# Designing a nanobody against Streptomyces SsgA

The target is the Streptomyces sporulation and cell division protein SsgA: MSPVIEVHARARLITDGPLTRPVPVDLRYDAADDPRTVHITLPDGTDWAFGRDLLERGLRTPIERGAVRVWPCGRTQLIVELHSTDGVEVFQFEIRTLIRFLARTRAQAPATAAPPEGTAEKPPSRTTPRTDRGAQPAHG

The starting nanobody, numbered sequentially rather than by an antibody scheme, is: DVQLQESGGGLVQAGGSLRLSCAASGSWSDFYMTGWWRQAPGKEREFVARIIRGRETTLADSVKGRFTISIDSAENTLALQMNRLKPEDTAVYYCFAFSGDFYWGQGTQVTVSS

Backbone model:
Amino acid sequence: MSPVIEVHARARLITDGPLTRPVPVDLRYDAADDPRTVHITLPDGTDWAFGRDLLERGLRTPIERGAVRVWPCGRTQLIVELHSTDGVEVFQFEIRTLIRFLARTRAQAPATAAPPEGTAEKPPSRTTPRTDRGAQPAHG
Amino acid sequence: DVQLQESGGGLVQAGGSLRLSCAASGSWSDFYMTGWWRQAPGKEREFVARIIRGRETTLADSVKGRFTISIDSAENTLALQMNRLKPEDTAVYYCFAFSGDFYWGQGTQVTVSS
Repeated sequence: MSPVIEVHARARLITDGPLTRPVPVDLRYDAADDPRTVHITLPDGTDWAFGRDLLERGLRTPIERGAVRVWPCGRTQLIVELHSTDGVEVFQFEIRTLIRFLARTRAQAPATAAPPEGTAEKPPSRTTPRTDRGAQPAHG
Repeated sequence: DVQLQESGGGLVQAGGSLRLSCAASGSWSDFYMTGWWRQAPGKEREFVARIIRGRETTLADSVKGRFTISIDSAENTLALQMNRLKPEDTAVYYCFAFSGDFYWGQGTQVTVSS
């Protein structure tokens, strides 16, 4: 079984104003579960799943599928838009962090895995298996 | 490195209009997000208006219906049209551009007298 890849990253959330605030997120890939999908887990436990290929292609050119839009920005940044019925969350990542994460996923992915045909939807508010394993920052 | 410069501020009577402009050393059409903030004396900075990807416009509730934000691609300027001005709109207005980082102008004073 390939180990789960997990990277603890700092994204910047772009609020309704022009200010950003740092937000810790977890980037996760589990080839045994789905070699075509990567996950971003937010501090409130919300988990977003994307096609791995969507993120790889988004490093070079704006791309969108379903609820996810990816936009390279400046020379060193990537914008990820997460669209839901409740609105849009906009995250800014250092592109090097995503490049390193994706390189690790390629080392563990099957060589012949096809890119996902569509984009993953925002999952229900998923607190990764059980709340008994960690604090859920979104519980107010 | 992006340099921004506001113009068009001044003193205006309540009910009047002003148009702010912002010049940039880069193309306004290429920024992910552009817009305007303001800061009144003794207050925190306040969002006024933004454009995302040159298309999606958002205005603060306090200025909806009175202010309009736009990009003039021919002149390469970001504009804020301010109508029906109120004394509470008195502030220093800053343009901003976001492309990996935020860049800010030096600010222009708008004073609305009653």

All structures and effects on binding are computed predictions, untested by experiment.

## The W71 and E81 patch and the binder's CDR3

The first variant combines Y32M, R53Q and F102Y. Binder Y32 lies against target W71, I79, E81 and V90 and hydrogen-bonds to E81. Binder R53 rests on W71 and forms a salt bridge with E81, while F102 touches target P18 and T20. The variant is predicted to bind less strongly than the starting design, which remains the running best. It has no reliable pose, but losing both bonds to E81 is a plausible cause.

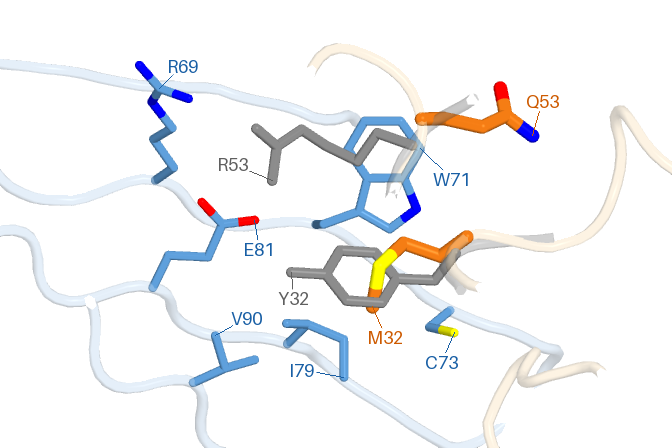
Y32M and R53Q, laid onto the earlier pose near target W71 and E81, with old side chains gray, new ones orange and target residues blue. These views use one predicted model apiece and draw its polar contacts as dashes; the text follows the consensus of the predictions, so the two can differ.

G100N, D101L and F102M all fall in CDR3. The G100 backbone hydrogen-bonds to target Q92, D101 has no steady partner, and F102 sits on target P18 and T20. With these edits, predicted binding goes down. The binder cannot be placed with confidence, so contacts do not identify the cause.

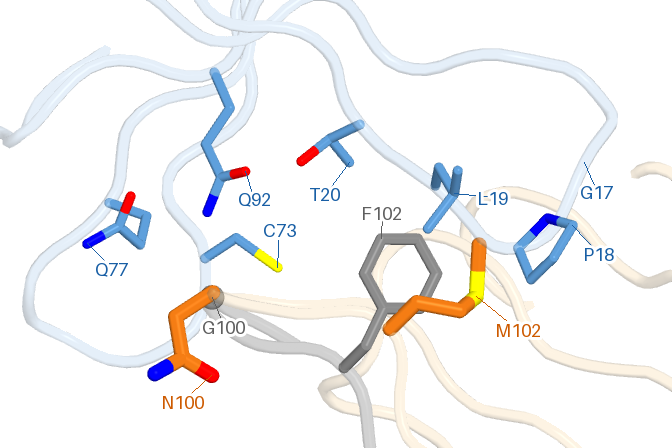
G100N and F102M near target P18, T20 and Q92.

F98L, S99A and G100S also alter CDR3. F98 contacts target I14, C73, I79 and Q92, S99 grazes C73 and G74, and G100 bonds to Q92. This variant is expected to bind about as strongly as the running best and is not kept. Of the F98 contacts, L98 retains only I14, which binder M33 stops touching. S100 preserves the backbone bond, suggesting that a small side chain fits there.

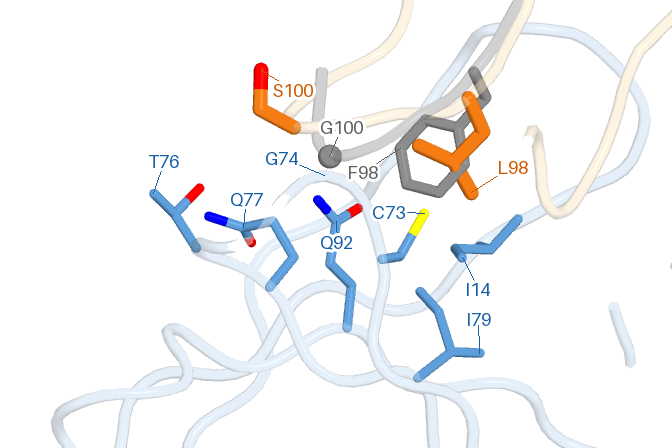
F98L and G100S near target I14, C73, I79 and Q92.

## CDR2 and the target's acidic residues

T58K replaces a CDR2 threonine that has no steady target contact. It is a predicted affinity-enhancing edit and joins the running best. K58 lies against target D16 and forms a salt bridge with it, and framework F47 now touches D16 too. The long, positive lysine probably reaches a carboxylate that threonine cannot.

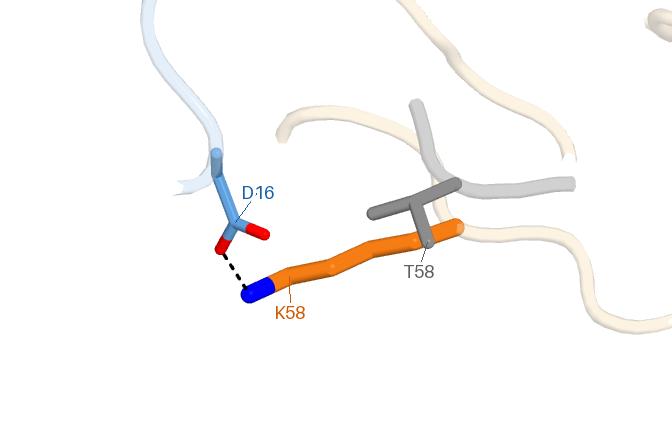
T58K beside target D16.

Y32M, R53S and G100F replace two binder residues that touch target W71 and bond to E81, along with the glycine bonded to target Q92. In the prediction, this variant binds far less strongly than the running best. No dependable pose emerges. Lost bonds to E81 and crowding at binder position 100 could both contribute.

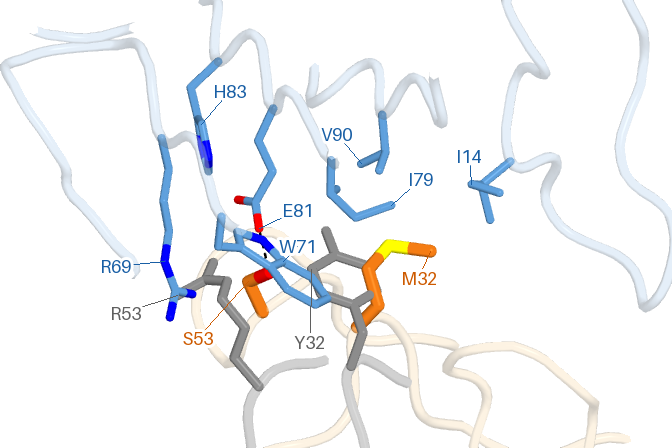
Y32M and R53S near target W71, I79 and E81.

Y32F, R50S and R53M remove polar groups from the binder. Y32 and R53 bond to target E81, and in the running best R50 forms a salt bridge with target D16. If you make these edits, computed binding drops sharply. The pose is uncertain, but phenylalanine keeps the ring at position 32, so that ring alone seems insufficient when these partners for the target's acids are gone.

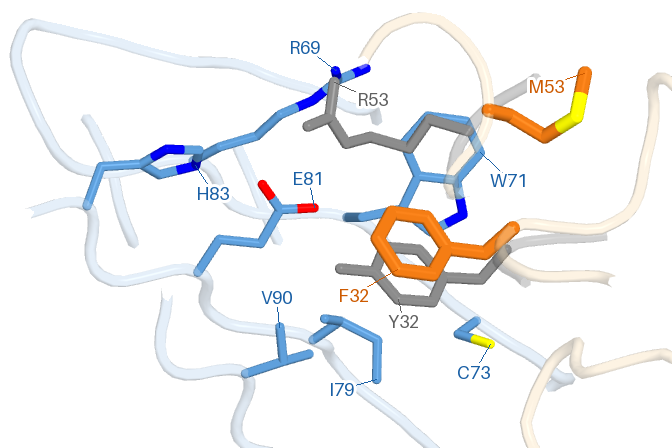
Y32F and R53M, laid onto the earlier pose near target W71 and E81.

R50K swaps the arginine paired with target D16 for another positive residue. Modelled binding is about as strong, and R50 stays. K50 keeps the salt bridge, although binder F47 and K58 no longer press against D16. Charge may matter more here than the exact shape of the side chain.

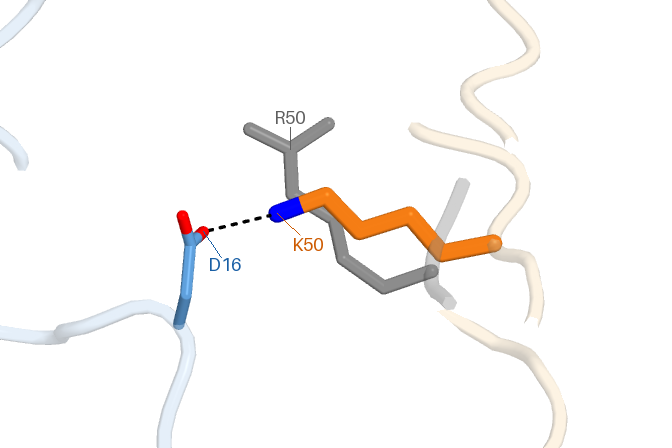
R50K beside target D16.

## CDR3 along Q92, C73 and the I14 to T20 loop

G100L puts a branched side chain where the binder's backbone bonds to target Q92. The edit is predicted to reduce affinity greatly, and it leaves no trustworthy pose. Since serine is tolerated here, the likely problem is bulk, or a loop shape that leucine cannot adopt, rather than a strict need for glycine.

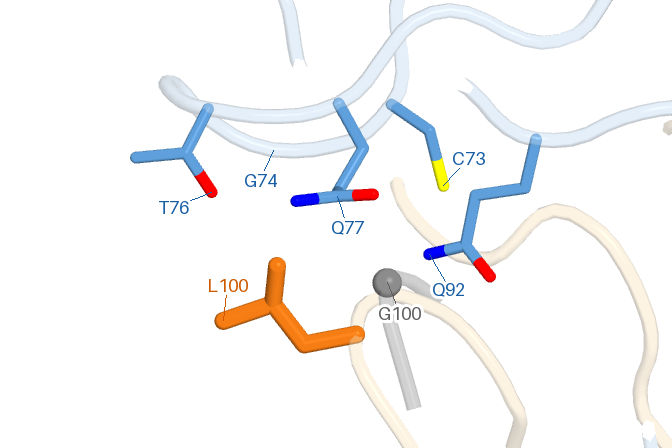
G100L near target C73, Q77 and Q92.

W28I, G54M and F102Y span the three CDRs. W28 and G54 have no steady contacts, while F102 rests on target P18 and T20. The prediction suggests binding about as strong as that of the running best, which is retained. Y102 keeps P18 and hydrogen-bonds to the backbone of target G17, while I28 and M54 find no steady partner. The new bond may be offset by the loss of the T20 contact and of the contact between binder F47 and target D16.

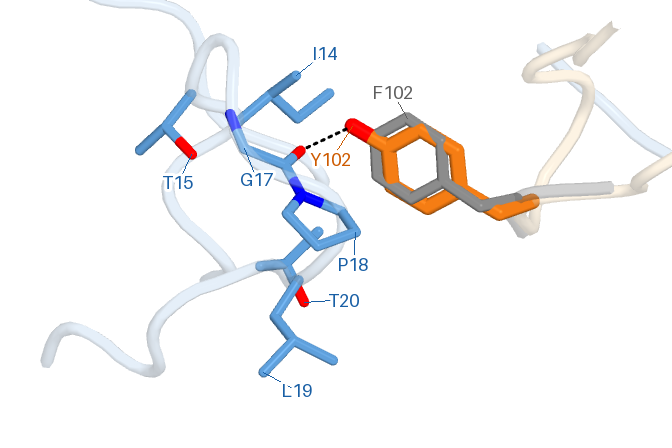
F102Y near target G17, P18 and T20.

The next variant carries G54M, E56P and S99F. G54 has no steady partner, E56 sits near the similarly charged target E81, and S99 brushes target C73 and G74. Predicted binding goes up, and all three edits enter the running best.

F99 now lies against C73 and G74, M54 grazes target R69 and W71, and P56 makes no steady contact. Target R12 gains a backbone hydrogen bond from binder G100 and a salt bridge with D101. Binder R53 loses its E81 bridge but also its closeness to the positive R69, and F47 leaves target D16. Better packing, less repulsion and the bonds to R12 may all help, though no single edit can take the credit.

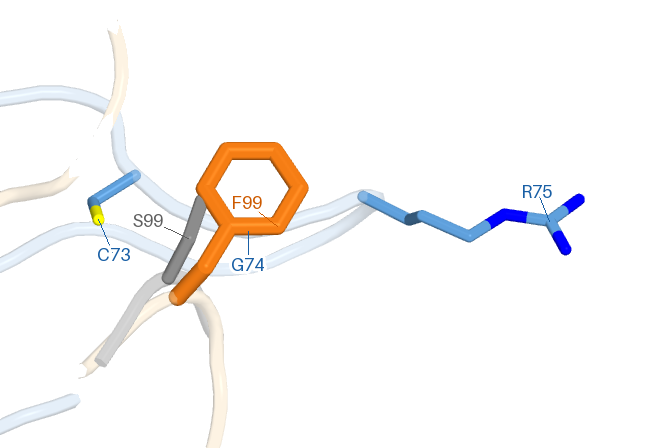
S99F beside target C73, G74 and R75.

Y32F, R55H and G100D each change a bonded binder residue. Y32 hydrogen-bonds to target E81, R55 now forms a salt bridge with E81, and the G100 backbone bonds to target R12 and Q92. The variant is expected to bind far less strongly. Without a credible pose, weaker pairing with E81 cannot be separated from the effect of a larger, charged residue at binder position 100.

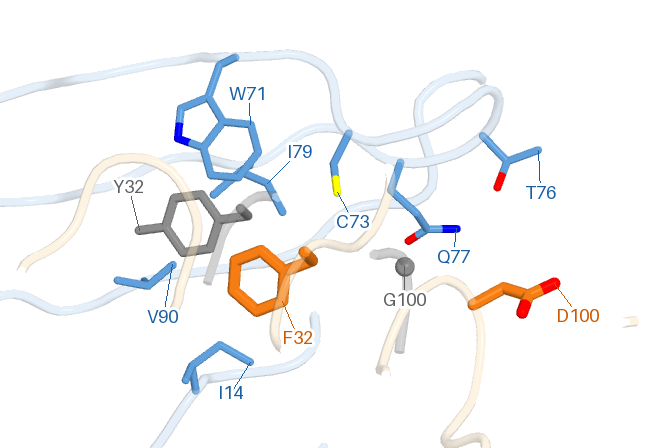
Y32F and G100D near target W71, C73, Q77 and I79.

M54Q, F99N and F102Y make three binder positions more polar. M54 skims target R69 and W71, F99 covers C73 and G74, and F102 now contacts I14, P18, L19 and T20. Together they are a predicted affinity-reducing change. The pose shifts: Q54 grazes R69, N99 keeps only C73, Y102 has no steady contact, and the bonds to target R12 disappear. The ring at binder position 99 may help position CDR3, but this variant does not isolate it.

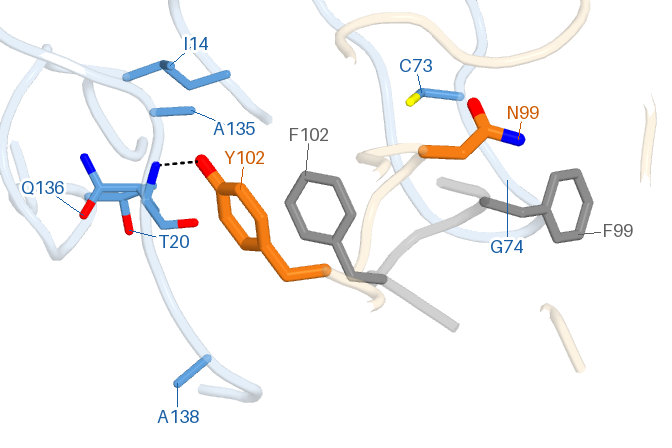
F102Y and F99N near target I14, T20, C73 and G74.

F98M, F99L and F102W exchange the CDR3 phenylalanines for other hydrophobic residues. F98 touches target I14 and Q92, F99 touches C73 and G74, and F102 touches I14 and P18 to T20. The modelled variant seems to bind less strongly than the running best. M98 meets C73 and Q92, L99 keeps C73 and G74, and W102 covers I14, G17, P18 and T20. Binder K58 gains packing against target D16, but the bonds to target R12 are again lost, suggesting that hydrophobic contact does not make up for them.

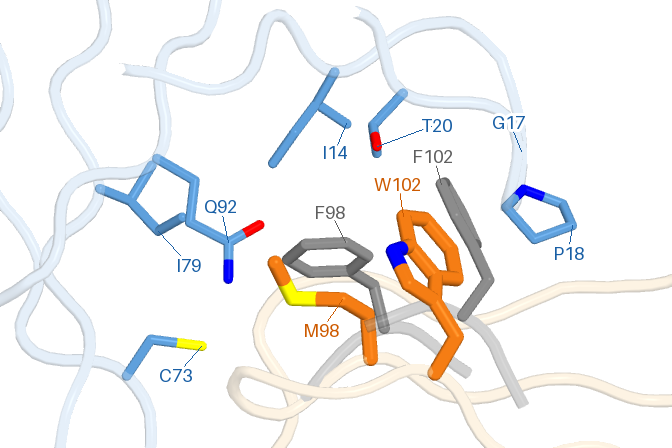
F102W and F98M near target I14, P18, C73 and Q92.

W28I, T34V and F102Y change two CDR1 residues without steady contacts and the ring on target I14, P18, L19 and T20. With these edits, computed binding rises, and all three are carried forward. Y102 hydrogen-bonds to the backbone of target T15 and lies along G17 to T20. Framework W37 gains a bond to the backbone of target D16, and F47 touches D16 again.

I28 and V34 still have no steady partners, so any effect of theirs is probably indirect. The tyrosine hydroxyl appears to suit this loop's backbone, but F102Y also occurs in variants that do not improve, so any benefit probably depends on its surroundings.

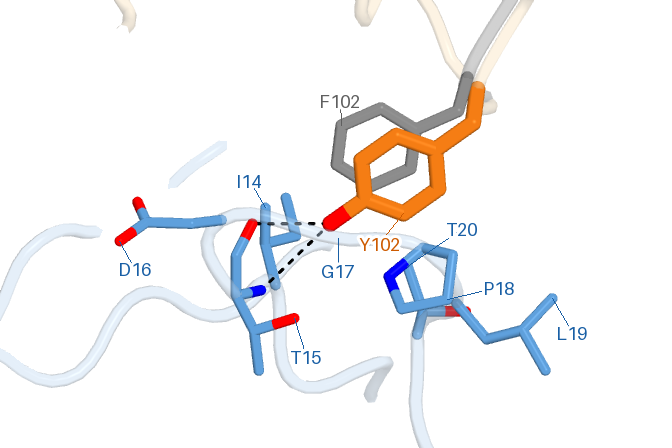
F102Y along target T15 to T20.

V34A, M54Q and F99N come next. V34 has no steady target contact, M54 now grazes target E64, and F99 rests on C73 and G74. The variant is expected to bind much less strongly. A34 stays out of contact, Q54 brushes target R69, and N99 scarcely reaches C73 and G74. Binder W37 and Y102 lose their bonds to the target backbone, and F98 loses a contact with target T20. Both variants containing F99N fare poorly, which fits a role for the ring, although both also contain M54Q.

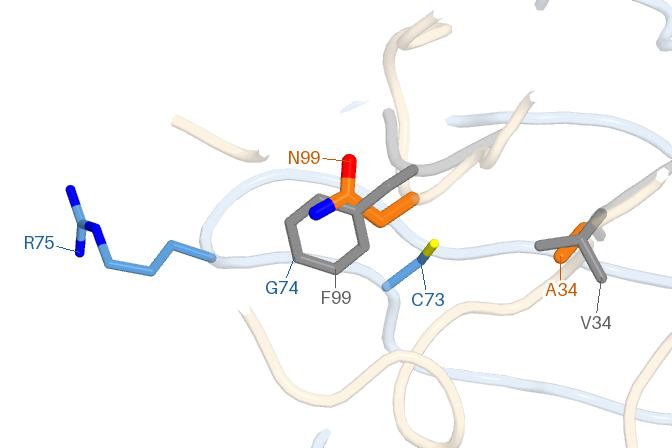
F99N and V34A, with target C73, G74 and R75.

## Polar contacts at R12, T15 and E81

F31V, I52V and D101N shorten two binder side chains and neutralize a third. F31 lightly touches target C73, I52 lightly touches E81, and D101 forms the salt bridge with R12. The combination is predicted to be strongly affinity-reducing. The valines make only glancing contacts, and N101 has no steady partner. Binder Y102 trades packing on target G17 and T20 for a bond to the G17 backbone, while M54 and R55 gain contacts with target R69 and E81, respectively. The lost charge pair is a plausible cause, though the valines may contribute.

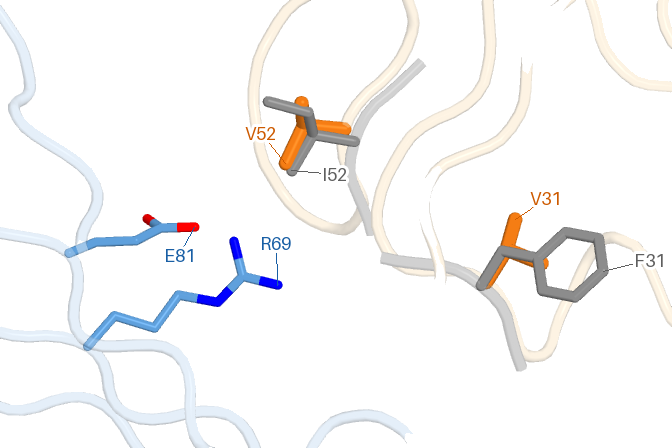
I52V and F31V, with target R69 and E81.

Y102V replaces the binder tyrosine that bonds to target T15 and lies along G17 to T20. By the prediction, it binds far less strongly than the running best. V102 reaches only P18, and binder W37 and F47 lose their hold on target D16. A new backbone bond from binder M54 to target R69 does not compensate. The large ring probably both covers the loop and helps seat it against the framework.

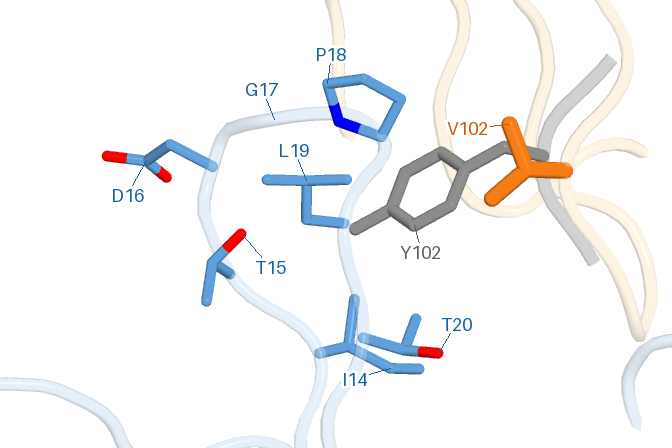
Y102V near target T15, D16 and P18.

R55W replaces a CDR2 arginine that pairs with target E81 while lying against the similarly charged R69. If you make this edit, predicted binding goes down. W55 hydrogen-bonds to E81 and contacts target E81, V88 and V90. The salt bridge appears to be worth more than this added packing, even with a positive target residue nearby.

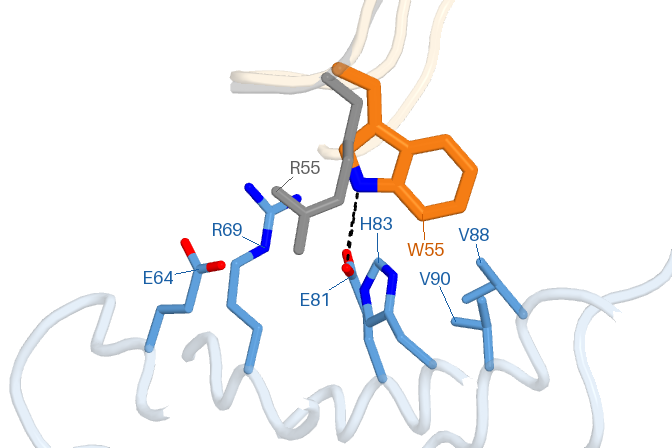
R55W near target R69, E81, V88 and V90.

## The whole interface

The overall best design carries W28I, T34V, G54M, E56P, T58K, S99F and F102Y. It is predicted to bind far more strongly than the starting design, with a confidently modelled interface.

Its sequence is: DVQLQESGGGLVQAGGSLRLSCAASGSISDFYMVGWWRQAPGKEREFVARIIRMRPTKLADSVKGRFTISIDSAENTLALQMNRLKPEDTAVYYCFAFFGDYYWGQGTQVTVSS

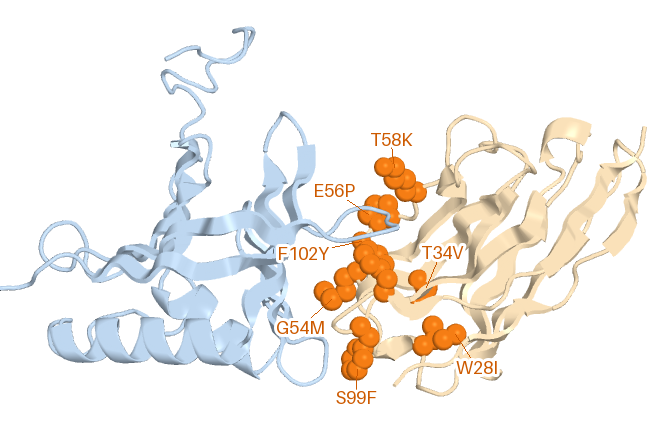
The final complex, with the target pale blue, the binder pale orange and side chains that differ from the start as orange spheres.

The predictions favor a binder that matches the target's charges: R50 and K58 against target D16, R55 against target E81, and D101 against target R12. Lysine also serves at binder position 50. Single edits support a positive residue at 55 and 58, whereas the case for an acid at 101 rests on combined edits.

They also favor aromatic cover. Binder Y102, with framework W37, F47 and W104, holds the target's T15 to T20 loop, and F99 covers target C73 and G74. Binder F98 lies on target I14, T20 and Q92, though leucine is tolerated there in one combination. Binder Y32 and R53 rest on target W71, with the Y32 hydroxyl bonded to E81. Every variant that replaces either fares worse, although neither is edited alone.

Binder position 100 is best kept small, as glycine or perhaps serine, with its backbone bonded to target Q92. The predictions disfavor bulk there, a short side chain such as valine at 102, and the removal of charged partners for target E81 and R12, even in exchange for more hydrophobic contact.